The surface that the binder covered on miRFP718nano, a protein of bacterial origin, was mostly helical, with exposed hydrophobic side chains bordered by polar and charged ones. No experimental measurements were used, so all structures and binding effects here are computational predictions.

Target: MGSHHHHHHGRSAAGTMANLDKMLNTIVTEVRQFLQVDRLCVFKFEEDYSGNIIYEAVDDGWLSILKTHVRDCYFMETRGEEYLHGRYQAIADIHQANLAESYRDFLTQYQVRAIVAVPILKGKKLWGLFSAHQLAAPRSWQAWEIEFLKQQAVVMGIAIQQS

Starting minibinder: MREVLESAVAILRKVQEEEEESSSGSSEEQDARALARIREYLRELAARASPEDARYINFLEKILASIIEFGLPFETVEAQAEAA

Predicted complex (target, then binder):
Amino acid sequence: MGSHHHHHHGRSAAGTMANLDKMLNTIVTEVRQFLQVDRLCVFKFEEDYSGNIIYEAVDDGWLSILKTHVRDCYFMETRGEEYLHGRYQAIADIHQANLAESYRDFLTQYQVRAIVAVPILKGKKLWGLFSAHQLAAPRSWQAWEIEFLKQQAVVMGIAIQQS
Amino acid sequence: MREVLESAVAILRKVQEEEEESSSGSSEEQDARALARIREYLRELAARASPEDARYINFLEKILASIIEFGLPFETVEAQAEAA
Repeated sequence: MGSHHHHHHGRSAAGTMANLDKMLNTIVTEVRQFLQVDRLCVFKFEEDYSGNIIYEAVDDGWLSILKTHVRDCYFMETRGEEYLHGRYQAIADIHQANLAESYRDFLTQYQVRAIVAVPILKGKKLWGLFSAHQLAAPRSWQAWEIEFLKQQAVVMGIAIQQS
Repeated sequence: MREVLESAVAILRKVQEEEEESSSGSSEEQDARALARIREYLRELAARASPEDARYINFLEKILASIIEFGLPFETVEAQAEAA
């Protein structure tokens, strides 16, 4: 029984998927600790642009949203077209921001007070979102924090593309 | 923070040059050697850094190790180090 010689970097497809899970979990965990945010998560879109929270790091004492299925009307109607072209979200305080009430209620349901959400692109497709949440209080997101999150999302997208 | 980034980039370029000169062994063996050298240099850098800078260097070590172990191209490792 010989191992597969792959068409990629010397690893089987099964081994690559296990390593992808490890890598994405490591990124989520370490970014949360570095930025000192309450929750960091990866949301993966389905074909209809609903989606699921598939990776999460969250402080003890807060609600976990791992495996939550989310149906967000904006993404389902627009297929996230603007996020393909550089859109991201940064809200310092959902109670001060000019938001639709249904969206504010949605964020409140998940205990979110402040949020950054940046796209994870697989090639030219919007694969998911990388999102940092502050739950305890509002948070003034620094420009470097937003760019930092965007760059981690780029690394994740490259890894996803190569798996 | 800028000085830490420049040092981290210099470390990555040094390791890349060492692996190009060696140009031996499998891709997996090259990655393991590169990772070991990167971790060694980053830990030395962290030991001399301020607490704030050391925190960032420790983050980089863990992420870069994960990138290399996954098998992403070395350019991705460099891009990650430059990403702050």

The binder met the target through helix 3, helix 4 and the loop between them. Mutations refer to the binder, and each mutant was built on and compared with the best design so far, the incumbent.

G71V replaced a loop glycine that grazed target R11. Its predicted binding was judged far worse. No reliable pose emerged, possibly because the turn needed a backbone shape that glycine adopts easily and valine does not.

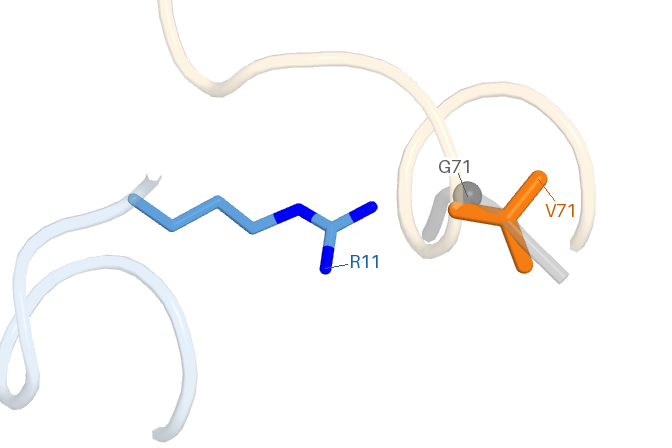
G71V near target R11, with the old side chain gray, the new one orange and target residues blue. These views use one predicted model apiece and draw its polar contacts as dashes; the text goes by what most predictions agree on, which may be fewer bonds.

L72H changed a loop leucine lying against target M23, I158, A159 and Q162. The model indicated roughly unaltered binding. Histidine kept only Q162, but new contacts may have compensated: binder S66 hydrogen-bonded to target T26, while binder T76 and A79 reached target M23 and I158, respectively.

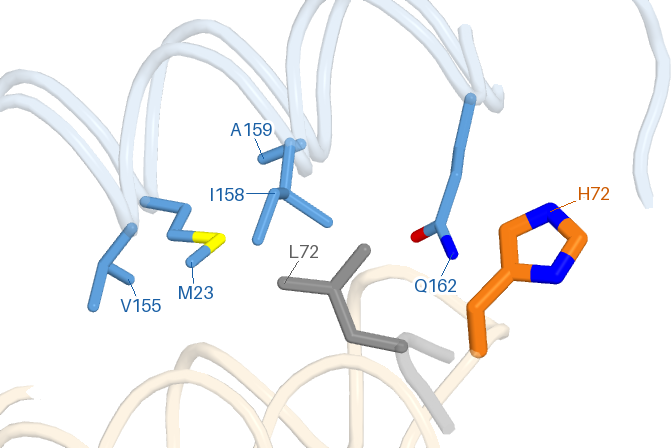
L72H with target M23, I158, A159 and Q162.

F70E+A79V changed a helix 3 phenylalanine covering target N19, L20, M23 and A159, and a helix 4 alanine with no stable contact. Predicted affinity moved downward. E70 lay against target N19 and K22, with a backbone hydrogen bond to N19, and V79 reached target I158. A charge may have suited the hydrophobic patch around M23 poorly, though neither mutation was tried alone.

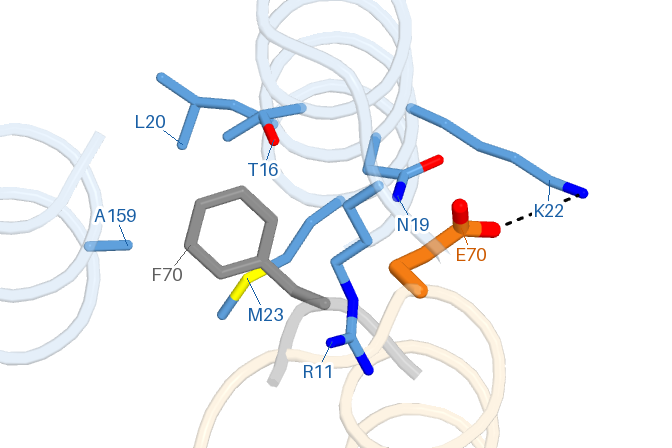
F70E with target N19, L20, K22, M23 and A159.

A83S altered a helix 4 alanine resting on target Q151. Predicted binding was judged about equivalent. Serine kept that contact, suggesting room for a small polar group.

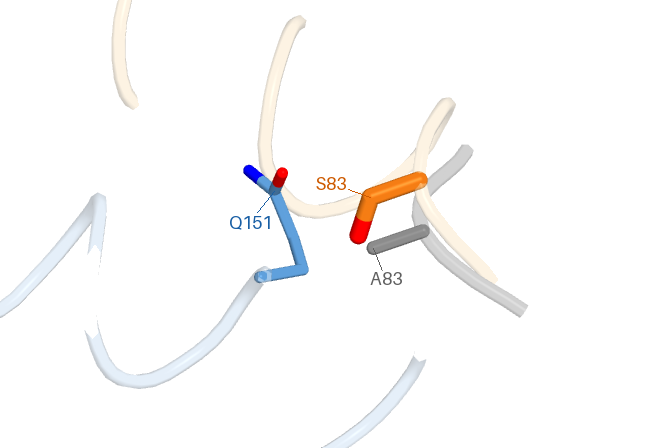
A83S beside target Q151.

E75P replaced a glutamate early in helix 4 that had no lasting target contact. The model indicated improved binding, and this mutant became the incumbent. Proline made no steady contact either, and binder A83 eased away from target Q151. The contacts did not explain the gain, but proline may have stiffened the start of the helix.

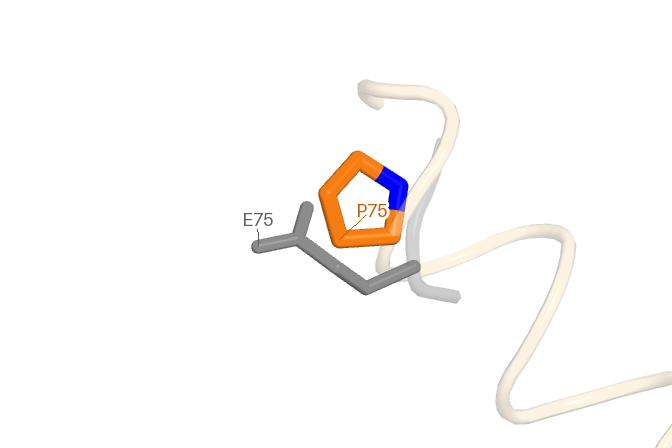
E75P, with no target residue close enough to draw.

I63T+A83G changed a helix 3 isoleucine set against target I27 and E30, and the alanine now just brushing target Q151. Computed affinity fell sharply. The model found no dependable pose. A hydroxyl beside I27 or a helix-loosening glycine could have been responsible.

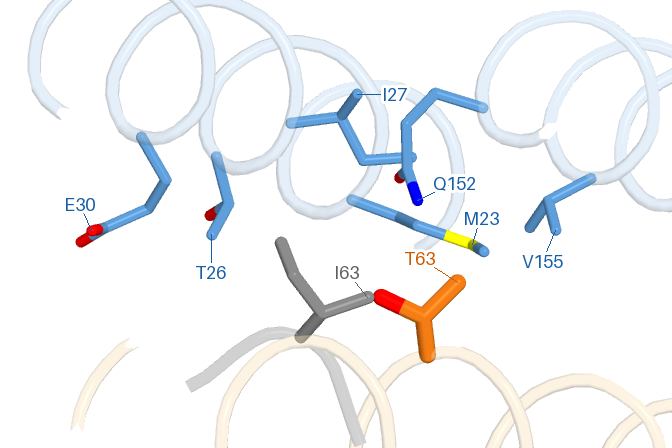
I63T with target M23, T26, I27 and E30.

I63V+S66A+Q80M changed that same isoleucine, a helix 3 serine touching target T26, and a helix 4 glutamine that hydrogen-bonded to target Q152 and rested on V155. Predicted binding was judged better, and all three were carried forward. V63 only skimmed target I27, A66 touched M23 and T26, and M80 spread over M23, V155, I158 and A159. Wider hydrophobic coverage plausibly outweighed the lost hydrogen bond, although no single mutation could be credited.

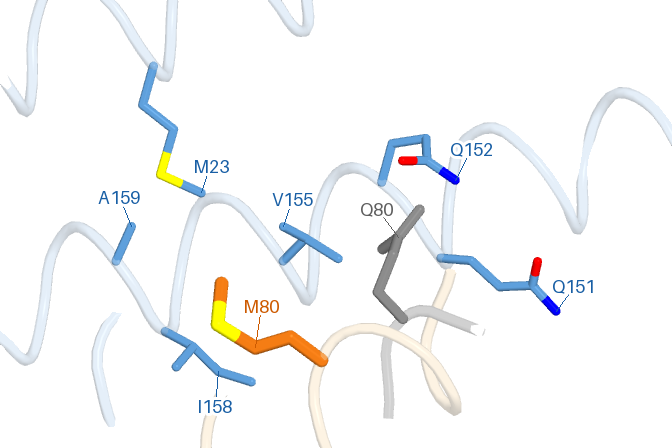
Q80M with target M23, Q152, V155, I158 and A159.

A66E+G71W replaced the alanine against target M23 and T26, and the loop glycine near target R11. The model indicated severely impaired binding. No convincing pose remained. Losing the glycine may have sufficed, as with G71V, but glutamate could also have crowded a close approach to M23.

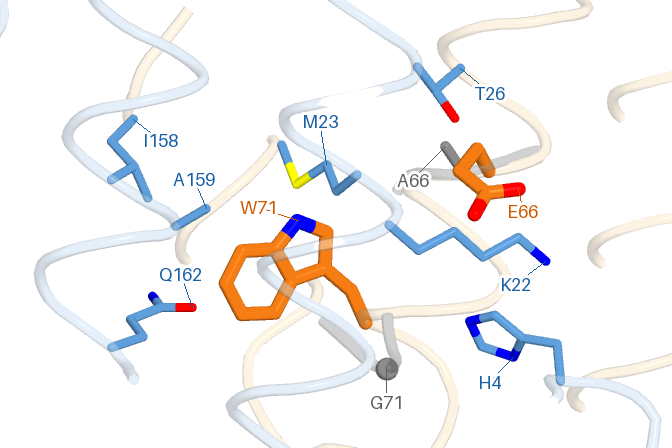
A66E+G71W with target K22, M23, T26 and Q162.

F59P+K62S changed two helix 3 residues: a phenylalanine nestled among target E30, V31, F34, F148 and Q152, and a lysine salt-bridged to target E30. Predicted affinity dropped steeply. The binder could not be placed with confidence. The pair removed an aromatic anchor and a charge partner while putting proline inside a helix, any of which might have mattered.

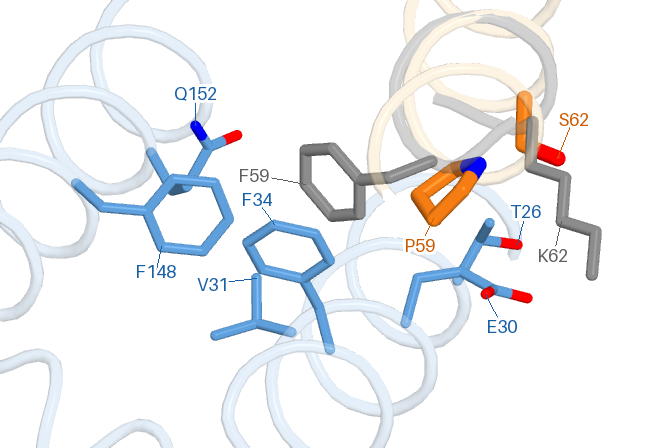
F59P+K62S laid onto the incumbent's pose, with target E30, V31, F34 and F148.

I67A+A83N changed a helix 3 isoleucine touching target M23 and the helix 4 alanine, which by then lay on target V154. Binding was predicted to be better, making this the incumbent. A67 still met target M23, and N83 covered V154 and I158. Binder P73 and A79 gained contact with target Q162 and I158, respectively, and binder T76 hydrogen-bonded to Q162, while binder M1 left target F34 and W144. Together the mutations seemed to seat helix 4 more closely.

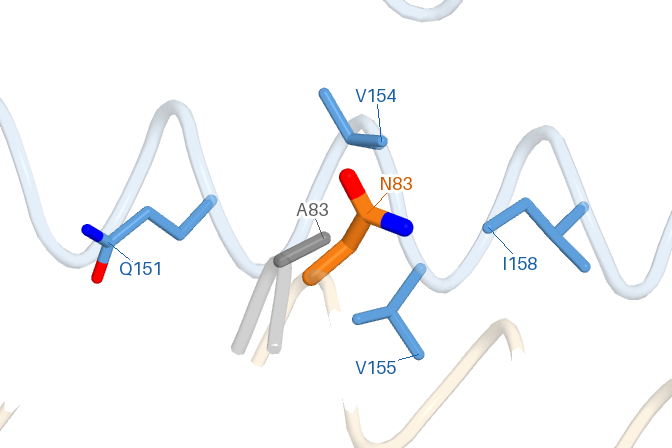
A83N with target Q151, V154, V155 and I158.

Y56I+F70A replaced two helix 3 aromatics. The tyrosine touched target F34 and F148, and the phenylalanine lay on target N19, K22 and M23, with a backbone hydrogen bond to N19. The model indicated improved binding, and both mutations were kept. I56 retained target F34, and A70 retained N19 and M23. Binder V63 settled onto target I27, and binder L72 and M80 onto target A159, although binder A67 and M80 left target M23. Less bulk may have let the helices fit better, which suggested that the earlier F70E+A79V result reflected something other than the missing ring.

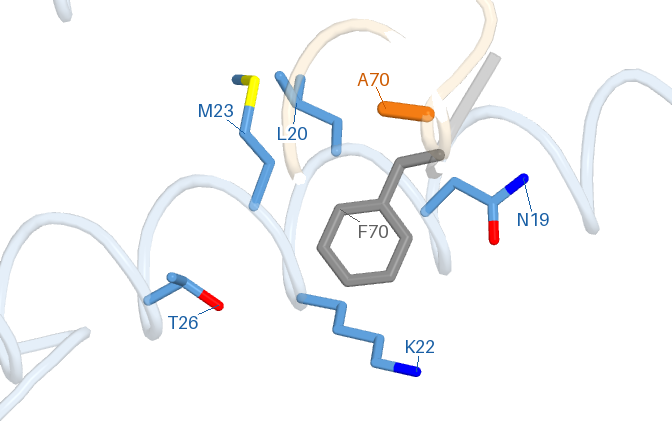
F70A with target N19, K22 and M23.

R2S+E69N+T76Y changed a helix 1 arginine and a helix 3 glutamate, neither in steady contact with the target, and the helix 4 threonine hydrogen-bonded to target Q162. Computed affinity moved far downward. S2 stayed clear of the target, N69 grazed R11 and N19, and Y76 lay on I158 and Q162 without the hydrogen bond. Binder A79 and N83 lost target I158, so helix 4 may have been disturbed. A new salt bridge from binder D31 to target R11 apparently did not compensate.

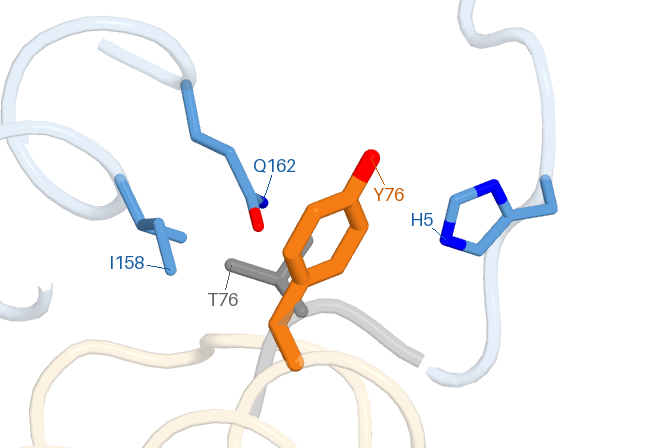
T76Y with target H5, I158 and Q162.

R37A removed a helix 2 arginine with no persistent target contact. Predicted binding was judged much worse. Alanine made no steady contact either, leaving the loss unexplained at the interface. The arginine may have supported the binder's own fold.

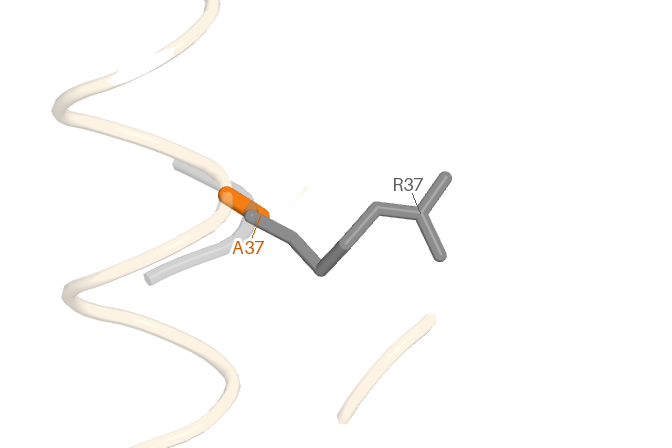
R37A, with no target residue within drawing range.

L72I+A84E changed the loop leucine on target M23, A159 and Q162, and the terminal alanine whose backbone hydrogen-bonded to target Q152. The model indicated strongly impaired binding. E84 still bonded to Q152, and binder E69 gained a salt bridge to target K22. However, binder I72 and P73 lost target Q162, and binder A79 and N83 lost target I158. Since histidine had been tolerated at 72, isoleucine's branching near the backbone or the added terminal charge may have been the problem.

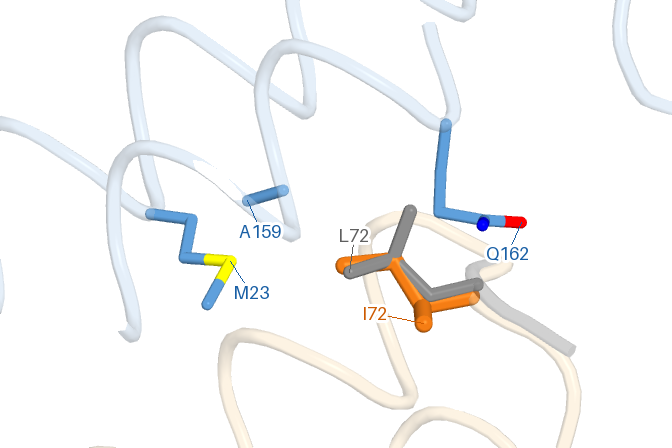
L72I with target M23, A159 and Q162.

T76Y alone replaced the threonine bonded to target Q162. Predicted affinity fell a long way. Tyrosine again lay on target I158 and Q162 without the hydrogen bond, and binder M80 lost target A159. This mutation was enough to account for the triple mutant's decline, probably because a bulky ring displaced a compact polar contact.

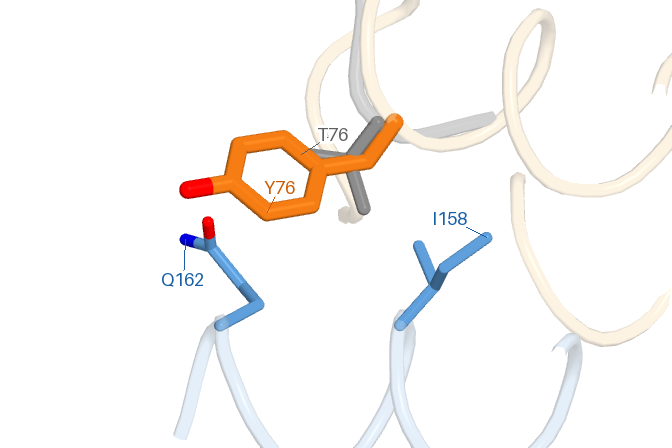
T76Y with target I158 and Q162.

E69N alone changed the helix 3 glutamate that lacked a steady target partner. Predicted binding was judged about equivalent, and the incumbent stayed. Asparagine also made no lasting contact, suggesting that this charge was dispensable.

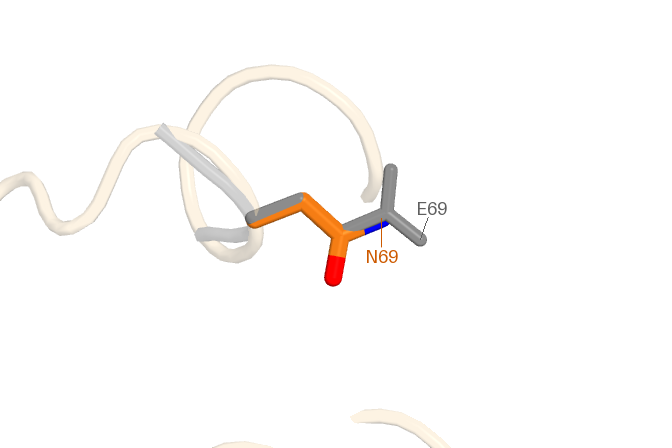
E69N, with no target residue near enough to show.

The best design carried Y56I+I63V+S66A+I67A+F70A+E75P+Q80M+A83N. It was predicted to bind far better than the starting design, with a confidently modelled interface.

Best design: MREVLESAVAILRKVQEEEEESSSGSSEEQDARALARIREYLRELAARASPEDARIINFLEKVLAAAIEAGLPFPTVEAMAENA

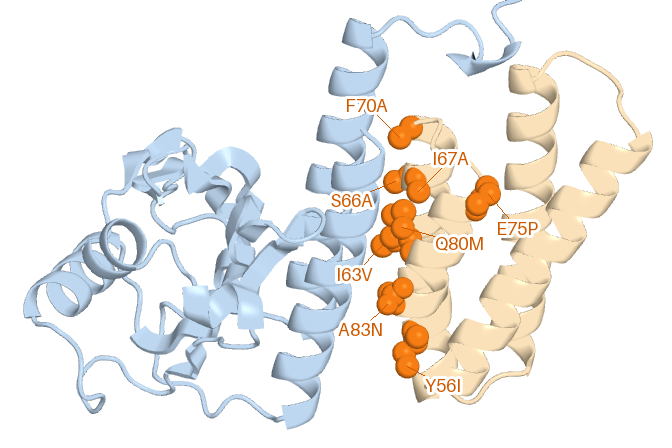
The final complex, with the target pale blue, the binder pale orange and side chains that differ from the start as orange spheres.

The predictions favored a binder that covered the target's hydrophobic patches without excess bulk. On helix 3, aromatic F59 sat among target V31, F34 and F148. It was flanked by binder R55, hydrogen-bonded to the backbone of target F34, by binder I56 on that ring, and by positively charged binder K62 opposite target E30. Small nonpolar residues at binder positions 63, 66 and 70 suited the stretch from target N19 to I27.

In the loop and helix 4, the predictions favored leucine at 72 (histidine was tolerated), proline at 75, a compact hydrogen-bonding threonine at 76 facing target Q162, a flexible hydrophobe at 80 over target V155, I158 and A159, and asparagine at 83 against target V154 and I158. Several of these preferences rested on combined mutations. The clearest things to avoid were replacing binder G71, placing a bulky ring at 76 and trimming binder R37. Combinations that put glutamate at 66 or 70, threonine at 63, proline at 59 or isoleucine at 72 were also predicted to weaken binding.